Side-chain swaps in a nanobody designed against YabP

YabP is a bacterial sporulation protein, and the sequence used here may represent a single domain of it. The site lay mainly on its strands, where hydrophobic and charged side chains are interspersed, and extended into neighbouring loops. All structures and binding effects described here were computed, and none was measured.

Target sequence: MAEEKKKGRHTLNMEERERVRIGGVMEVLSFDEDGIMMETTCGLLLLKGAGMHIGKLDLEAGDVVVDGSIDSMTYSDGTLAEKHSILGRLFR

Starting nanobody: QVQLVESGGGLVQAGGSLRLSCAASGFSISDYVMYWYRQAPGKEREWVAAINPGGSRAEYADSVKGRFTISRDNAKNTVYLQMNSLKPEDTAVYYCYVYAGSKYWGQGTQVTVSA

Predicted structure:
């Protein structure tokens, strides 16, 4: 590996509600076209929308790019029970 | 104790096909997103495909979309990558990957596509 690993700073940049660039992603917990659940250095992040696709997924750098129609972005503190509830509702 | 072992790589002519397998042990893949990455000589490792825990949804890098298919057989604890219409630029070591409390990489399998 030639690149220096960042300290996992979380960032989020959205363009036109059609592309979201997310830094500080530790894990992608699940995904479908209506939702993507990620664990970030700042908590659980749920993206909801339509026609969503992962365009870039570099978990070594902690970078994820999502394309699609973005409806909401929701953070939570990510308790185990909360993870299971969200995953069960969204990714049946 | 977690182990990922890739197989199915080899030498193939452009336009050909290969199917890679990733046998997992020490954990059940059924609860995890599973991934394929690849690394060409002199380049950084890059994401190729991901499949959600139930296998109902897959995502692909733009460079392979329409040509590669990721799948999983949770009962066999195995992930697959069907690679069709192979191009010389697909030449790389292919790695299976999972985040399951920690990052786990397989040792990789070489795919070489000749012109």
């Amino acid at each position: 590996m030639a690149e220096e690993k960042k300290k996992g700073r979380h960032t989020l940049n959205m363009e036109e509600r059609e592309r979201v660039r997310i830094g500080g992603v530790m894990e992608v917990l699940s995904f479908d076209e209506d939702g993507i659940m990620m664990e970030t250095t700042c908590g659980l992040l749920l993206l909801k929308g339509a026609g969503m696709h992962i365009g870039k997924l570099d978990l070594e750098a902690g970078d994820v790019v999502v394309d699609g129609s973005i409806d909401s972005m929701t953070y939570s503190d990510g308790t185990l029970a909360e993870k299971h509830s969200i995953l069960g509702r969204l990714f049946r | 104790q977690v182990q990922l072992v890739e197989s199915g790589g080899g030498l193939v002519q452009a336009g050909g096909s290969l199917r890679l397998s990733c046998a997992a042990s020490g954990f059940s893949i059924s609860d995890y997103v599973m991934y394929w990455y690849r690394q060409a000589p002199g380049k950084e490792r890059e994401w190729v495909a991901a499949i959600n825990p139930g296998g109902s949804r897959a995502e692909y890098a733009d460079s392979v979309k329409g040509r590669f298919t990721i799948s999983r057989d949770n009962a066999k604890n195995t992930v697959y990558l069907q690679m069709n219409s192979l191009k010389p630029e697909d030449t790389a070591v292919y790695y299976c990957y999972v985040y399951a409390g920690s990052k786990y990489w397989g040792q990789g399998t070489q795919v070489t596509v000749s012109a």

Residues are numbered sequentially along each chain, without an antibody numbering scheme. In the starting model, the nanobody's CDR2 gathered around target F31 and reached H53 and I54. Its Y35 in CDR1 and framework residues Y37 and W47 met the target stretch from I54 to L59, while CDR3 touched target E27 and L59. Every swap was made in the nanobody and compared with the running best, initially the starting design.

The first round, I51→W in CDR2, was predicted to weaken binding. The isoleucine had only grazed target F31, and the variant could not be placed reliably. This position usually faces the nanobody's core, so tryptophan may have disturbed the loop's support.

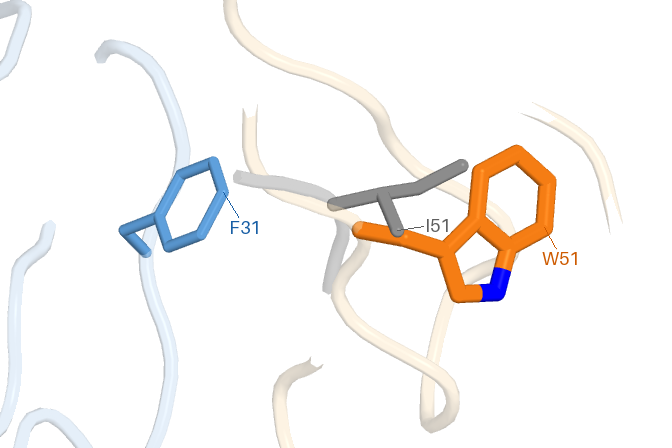
I51→W beside target F31, with the old side chain in gray, the new one in orange and target residues in blue. Dashes in these pictures mark polar contacts in a single prediction; a bond that most other predictions lack is treated as absent in the text.

R57→S in CDR2 was predicted to be neutral and was not kept. The arginine had rested against target F31, D32 and E33, forming a salt bridge with E33 and hydrogen bonds to H53 and the M52 backbone. Serine retained only the packing on F31 and D32, and nanobody K103 came near the like-charged target K7. The arginine's polar contacts apparently brought little net benefit.

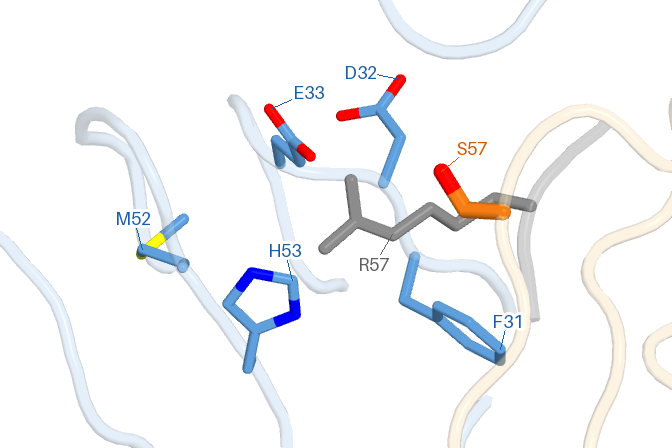
R57→S with target F31, D32, E33, M52 and H53.

A large predicted loss followed E59→F in CDR2. The glutamate had lain against target F31, H53 and I54, hydrogen bonding to H53 and the I54 backbone. Phenylalanine cannot make those bonds, which may explain why no dependable pose emerged.

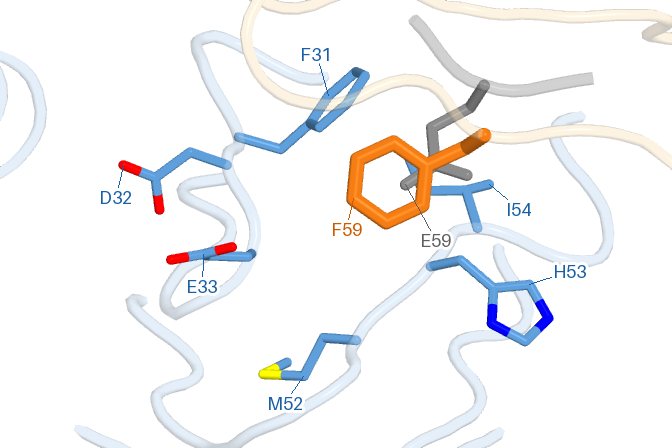
E59→F with target F31 to E33 and M52 to I54.

R57→I + A100→L was predicted to be strongly deleterious. Isoleucine removed the charge that had paired with target E33, while leucine enlarged a CDR3 residue with no stable target contact. The pose became uncertain, and this round alone could not apportion the loss.

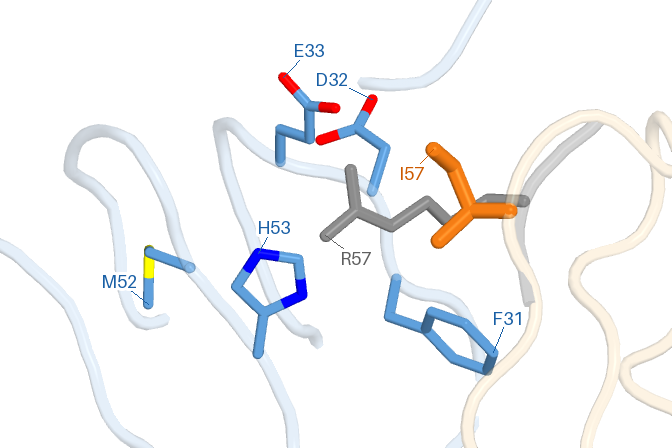
R57→I with target F31, D32, E33, M52 and H53.

With R57→S + A100→I, predicted binding was essentially unchanged. Serine again lay against target F31 and D32, and position 100 still did not engage the target, so its added bulk had no evident use.

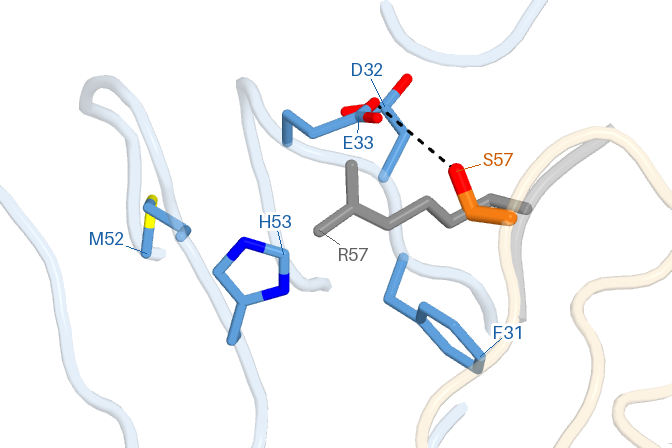
R57→S among target F31 to E33, M52 and H53.

P53→M + Y99→S was also predicted to be neutral. In CDR2, the proline had brushed target L29 and S30, whereas methionine reached F91. In CDR3, serine kept the tyrosine's contact with target E27, suggesting that an aromatic ring was not essential there.

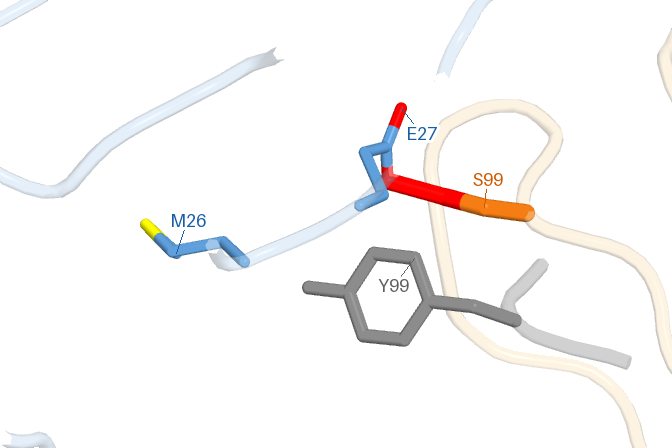
Y99→S beside target M26 and E27.

E59→M + Y99→L was predicted to weaken binding greatly, and the complex had no trustworthy arrangement. Methionine resembles glutamate in length but could not replace its hydrogen bonds to target H53 and I54. This agreed with the E59→F result, although the leucine replacing the tyrosine beside target E27 may have contributed.

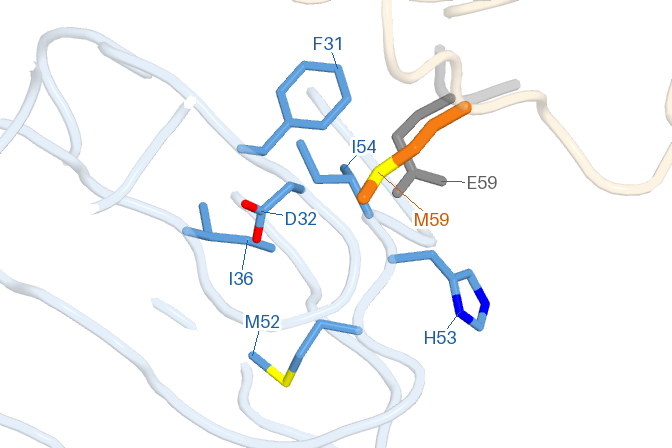
E59→M with target F31, D32, I36 and M52 to I54.

N52→R + Y99→F brought a large predicted loss. The CDR2 asparagine had both contacted target F31 and hydrogen bonded to its backbone, a close fit that the longer arginine probably could not reproduce. Position 99 simultaneously lost its hydroxyl, and without a reliable pose neither swap could be singled out.

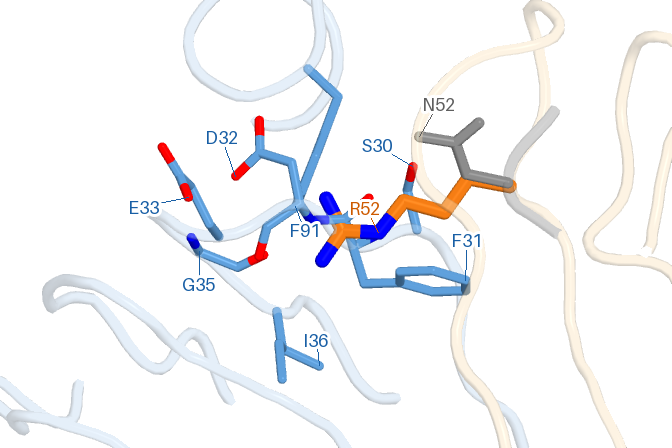
N52→R laid onto the earlier pose, with target S30 to E33, G35, I36 and F91.

R57→I alone was predicted to be deleterious. Isoleucine still touched target F31, D32 and E33 but made none of the arginine's polar bonds. Since serine had shed those bonds without penalty, the likelier problem was a branched hydrocarbon against acidic residues. The loss was smaller than with R57→I + A100→L, implying that the leucine had added to it.

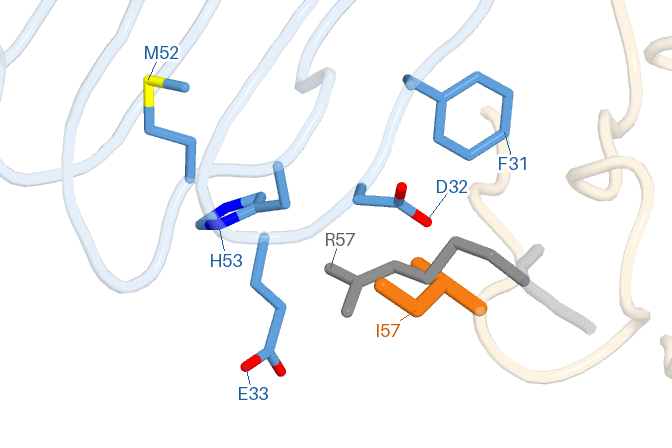
R57→I alone, with target F31 to E33, M52 and H53.

Y32→K + G54→S was predicted to strengthen binding and became the running best. Neither original residue, in CDR1 and CDR2 respectively, had held a steady target contact. The lysine made none in this model either, and the serine merely skimmed target R92. Added positive charge may have suited the acidic site, but the contacts did not explain the gain, and neither swap was tested alone.

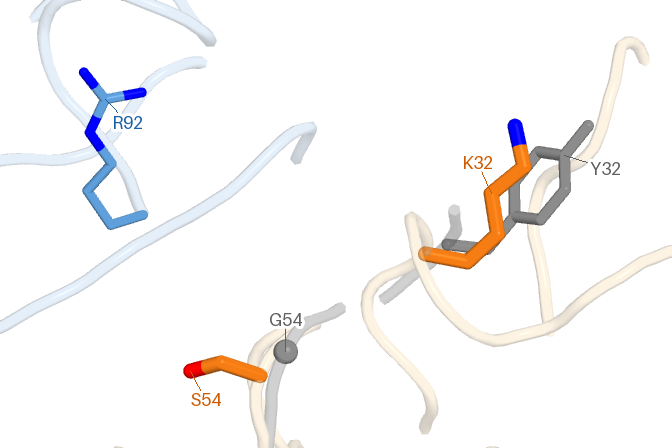
Y32→K + G54→S, shown with target R92.

On this new background, A50→Y in CDR2 was predicted to be strongly deleterious. The alanine's methyl group had sat directly against target F31. The variant could not be positioned with confidence, probably because there was no room for a second ring.

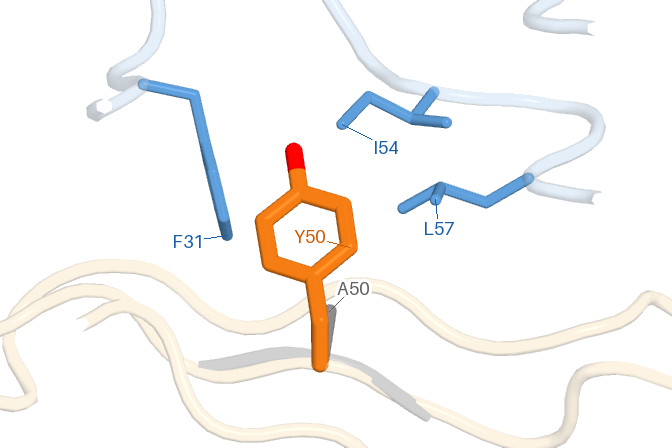
A50→Y laid onto the earlier pose, with target F31, I54 and L57.

Y35→L + Y99→K left predicted binding about level. Leucine kept the tyrosine's contact with target L57 but not L59, while lysine stayed against E27 and formed a salt bridge with E39. Nanobody Y97 gained a hydrogen bond to target E27, but V33 lost contact with target V28, and K103 lost its bond to the target L59 backbone. These changes may have cancelled out.

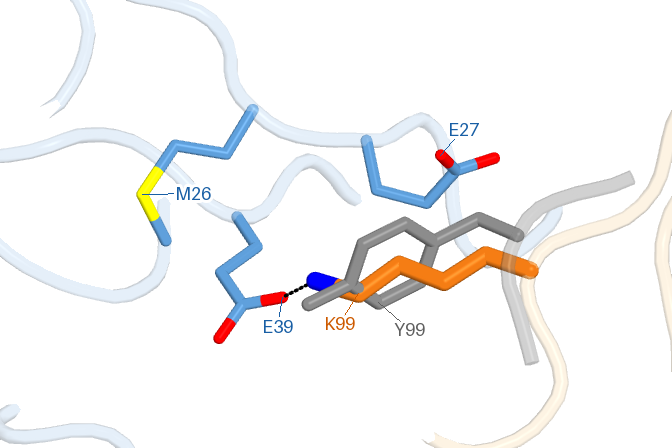
Y99→K with target M26, E27 and E39.

Y35→R + R57→K gave a predicted loss. Arginine 35 formed a salt bridge with target E27 and a hydrogen bond to the V28 backbone, keeping L57 but leaving L59. Lysine 57 preserved the packing on target F31 to E33 without the bond to M52. Nanobody V33, Y97 and Y99 found new contacts, while V33 and K103 again let go of target V28 and L59. The new polar bonds thus did not secure a gain, though either swap could have been responsible.

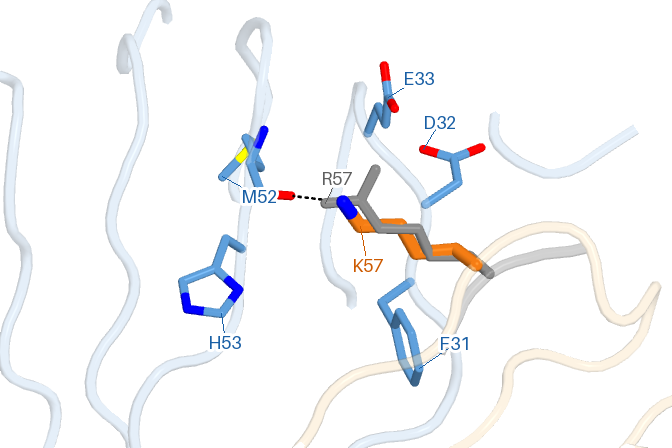
R57→K with target F31, D32, E33, M52 and H53.

R57→S, now alongside K32 and S54, was predicted to be beneficial and joined the running best. In this background the arginine had kept its packing and its bond to the target M52 backbone, but no longer bonded to E33 or H53. Serine held on to F31 and D32. A long, flexible side chain with fewer partners may have cost more to immobilise than it returned, which would explain why a previously neutral swap now helped.

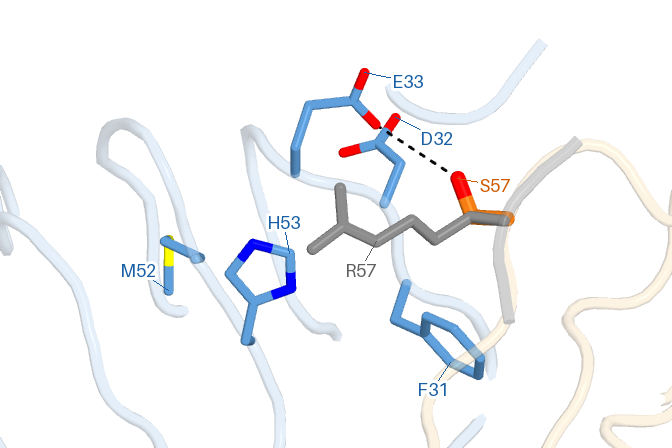
R57→S beside target F31 to E33, M52 and H53.

I51→F was predicted to weaken binding sharply. As with tryptophan, replacing an isoleucine at the very edge of target F31 left no credible pose. Both results suggested that aromatic bulk was poorly accommodated beneath CDR2.

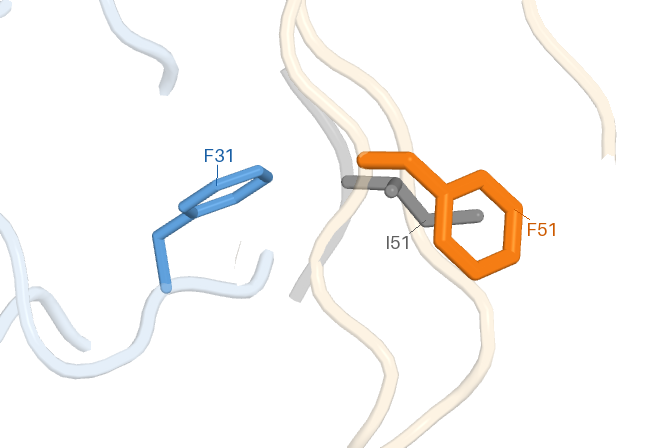
I51→F beside target F31.

For K32→Q + N52→R, the predicted loss was large. In the running best, K32 now formed a salt bridge with target E27, and N52 bonded to the F31 backbone. The variant adopted a different pose, with glutamine faintly touching target G78 and T79, and arginine bonding to the M26 backbone and pairing with E39. Both pairs containing N52→R had fared badly, casting suspicion on the arginine without isolating it.

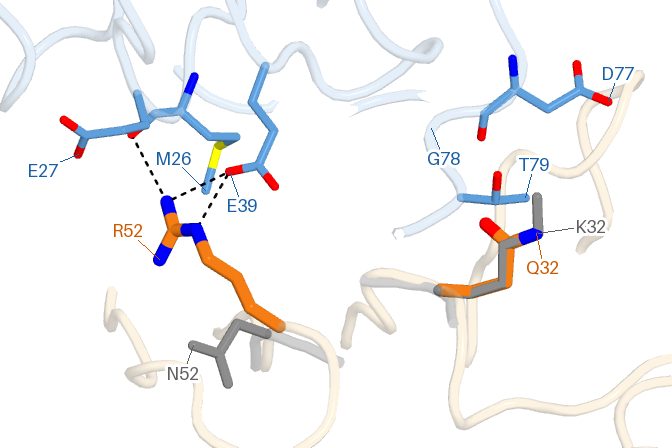
K32→Q + N52→R, with the old binder laid onto the new pose, near target M26, E27, E39 and D77 to T79.

V33→R + S57→P was predicted to be highly deleterious and yielded no reliable placement. The CDR1 valine had nestled against target V28, L29 and F31, a hydrophobic surface ill suited to a long, charged side chain. Proline might also have distorted CDR2 beside target F31 and D32.

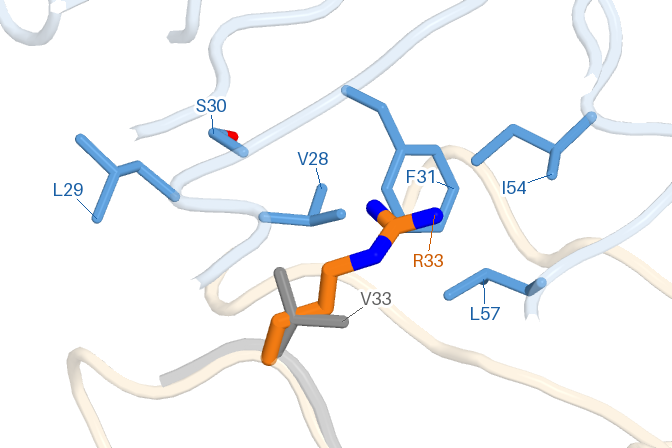
V33→R laid onto the earlier pose, with target V28 to F31, I54 and L57.

P53→H was predicted to weaken binding. The proline had rested on target S30, whereas histidine reached F91 and R92 and hydrogen bonded to the R92 backbone. Meanwhile, nanobody K32 lost its salt bridge with target E27, and V33 slipped from target V28 and L29. The new contacts near the target's C-terminus appeared to come at the expense of CDR1.

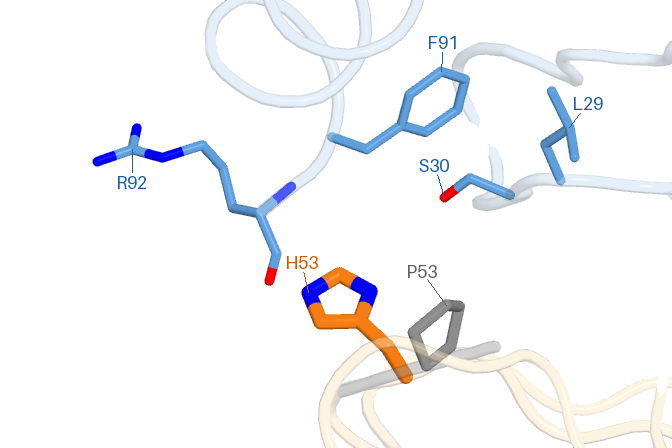
P53→H with target L29, S30, F91 and R92.

N52→T was predicted to be neutral and was not retained. Threonine stayed against target F31, and nanobody S57 took over the hydrogen bond to its backbone, plausibly compensating. Framework W105 gained a hydrogen bond to target E60, while framework R45 lost its salt bridge there and nanobody P53 left target S30.

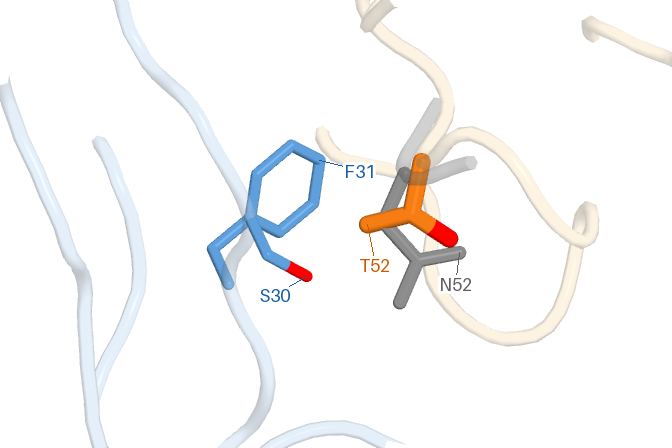
N52→T with target S30 and F31.

The best design overall carried Y32→K + G54→S + R57→S. It was predicted to bind much more strongly than the start, although its modelled interface was only moderately confident.

Final nanobody: QVQLVESGGGLVQAGGSLRLSCAASGFSISDKVMYWYRQAPGKEREWVAAINPSGSSAEYADSVKGRFTISRDNAKNTVYLQMNSLKPEDTAVYYCYVYAGSKYWGQGTQVTVSA

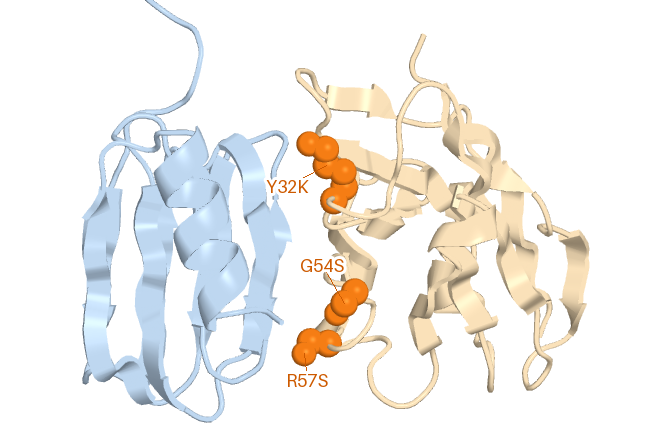
The final complex, with the target in pale blue, the nanobody in pale orange and side chains differing from the start as orange spheres.

The predictions favored a close fit around target F31, with compact hydrophobic residues at nanobody positions 33 and 50, a short polar residue at 52 and serine at 57. They favored glutamate at 59 for hydrogen bonding to target H53 and the I54 backbone. Nanobody Y35, W47 and Y97 covered the hydrophobic surface of target I54, L57 and L59, with Y37 and K103 bonding to the backbone there, although of these only Y35 was varied. At the margins, nanobody K32 and R45 complemented target E27 and E60, but K32 earned its place only together with S54.

The predictions disfavored aromatic residues at nanobody positions 50 and 51, histidine at 53, isoleucine at 57 and nonpolar replacements at 59, and, less certainly, arginine at 33 or 52. New salt bridges or contacts with the target's C-terminus were not enough to improve predicted binding when existing contacts along its strands were given up.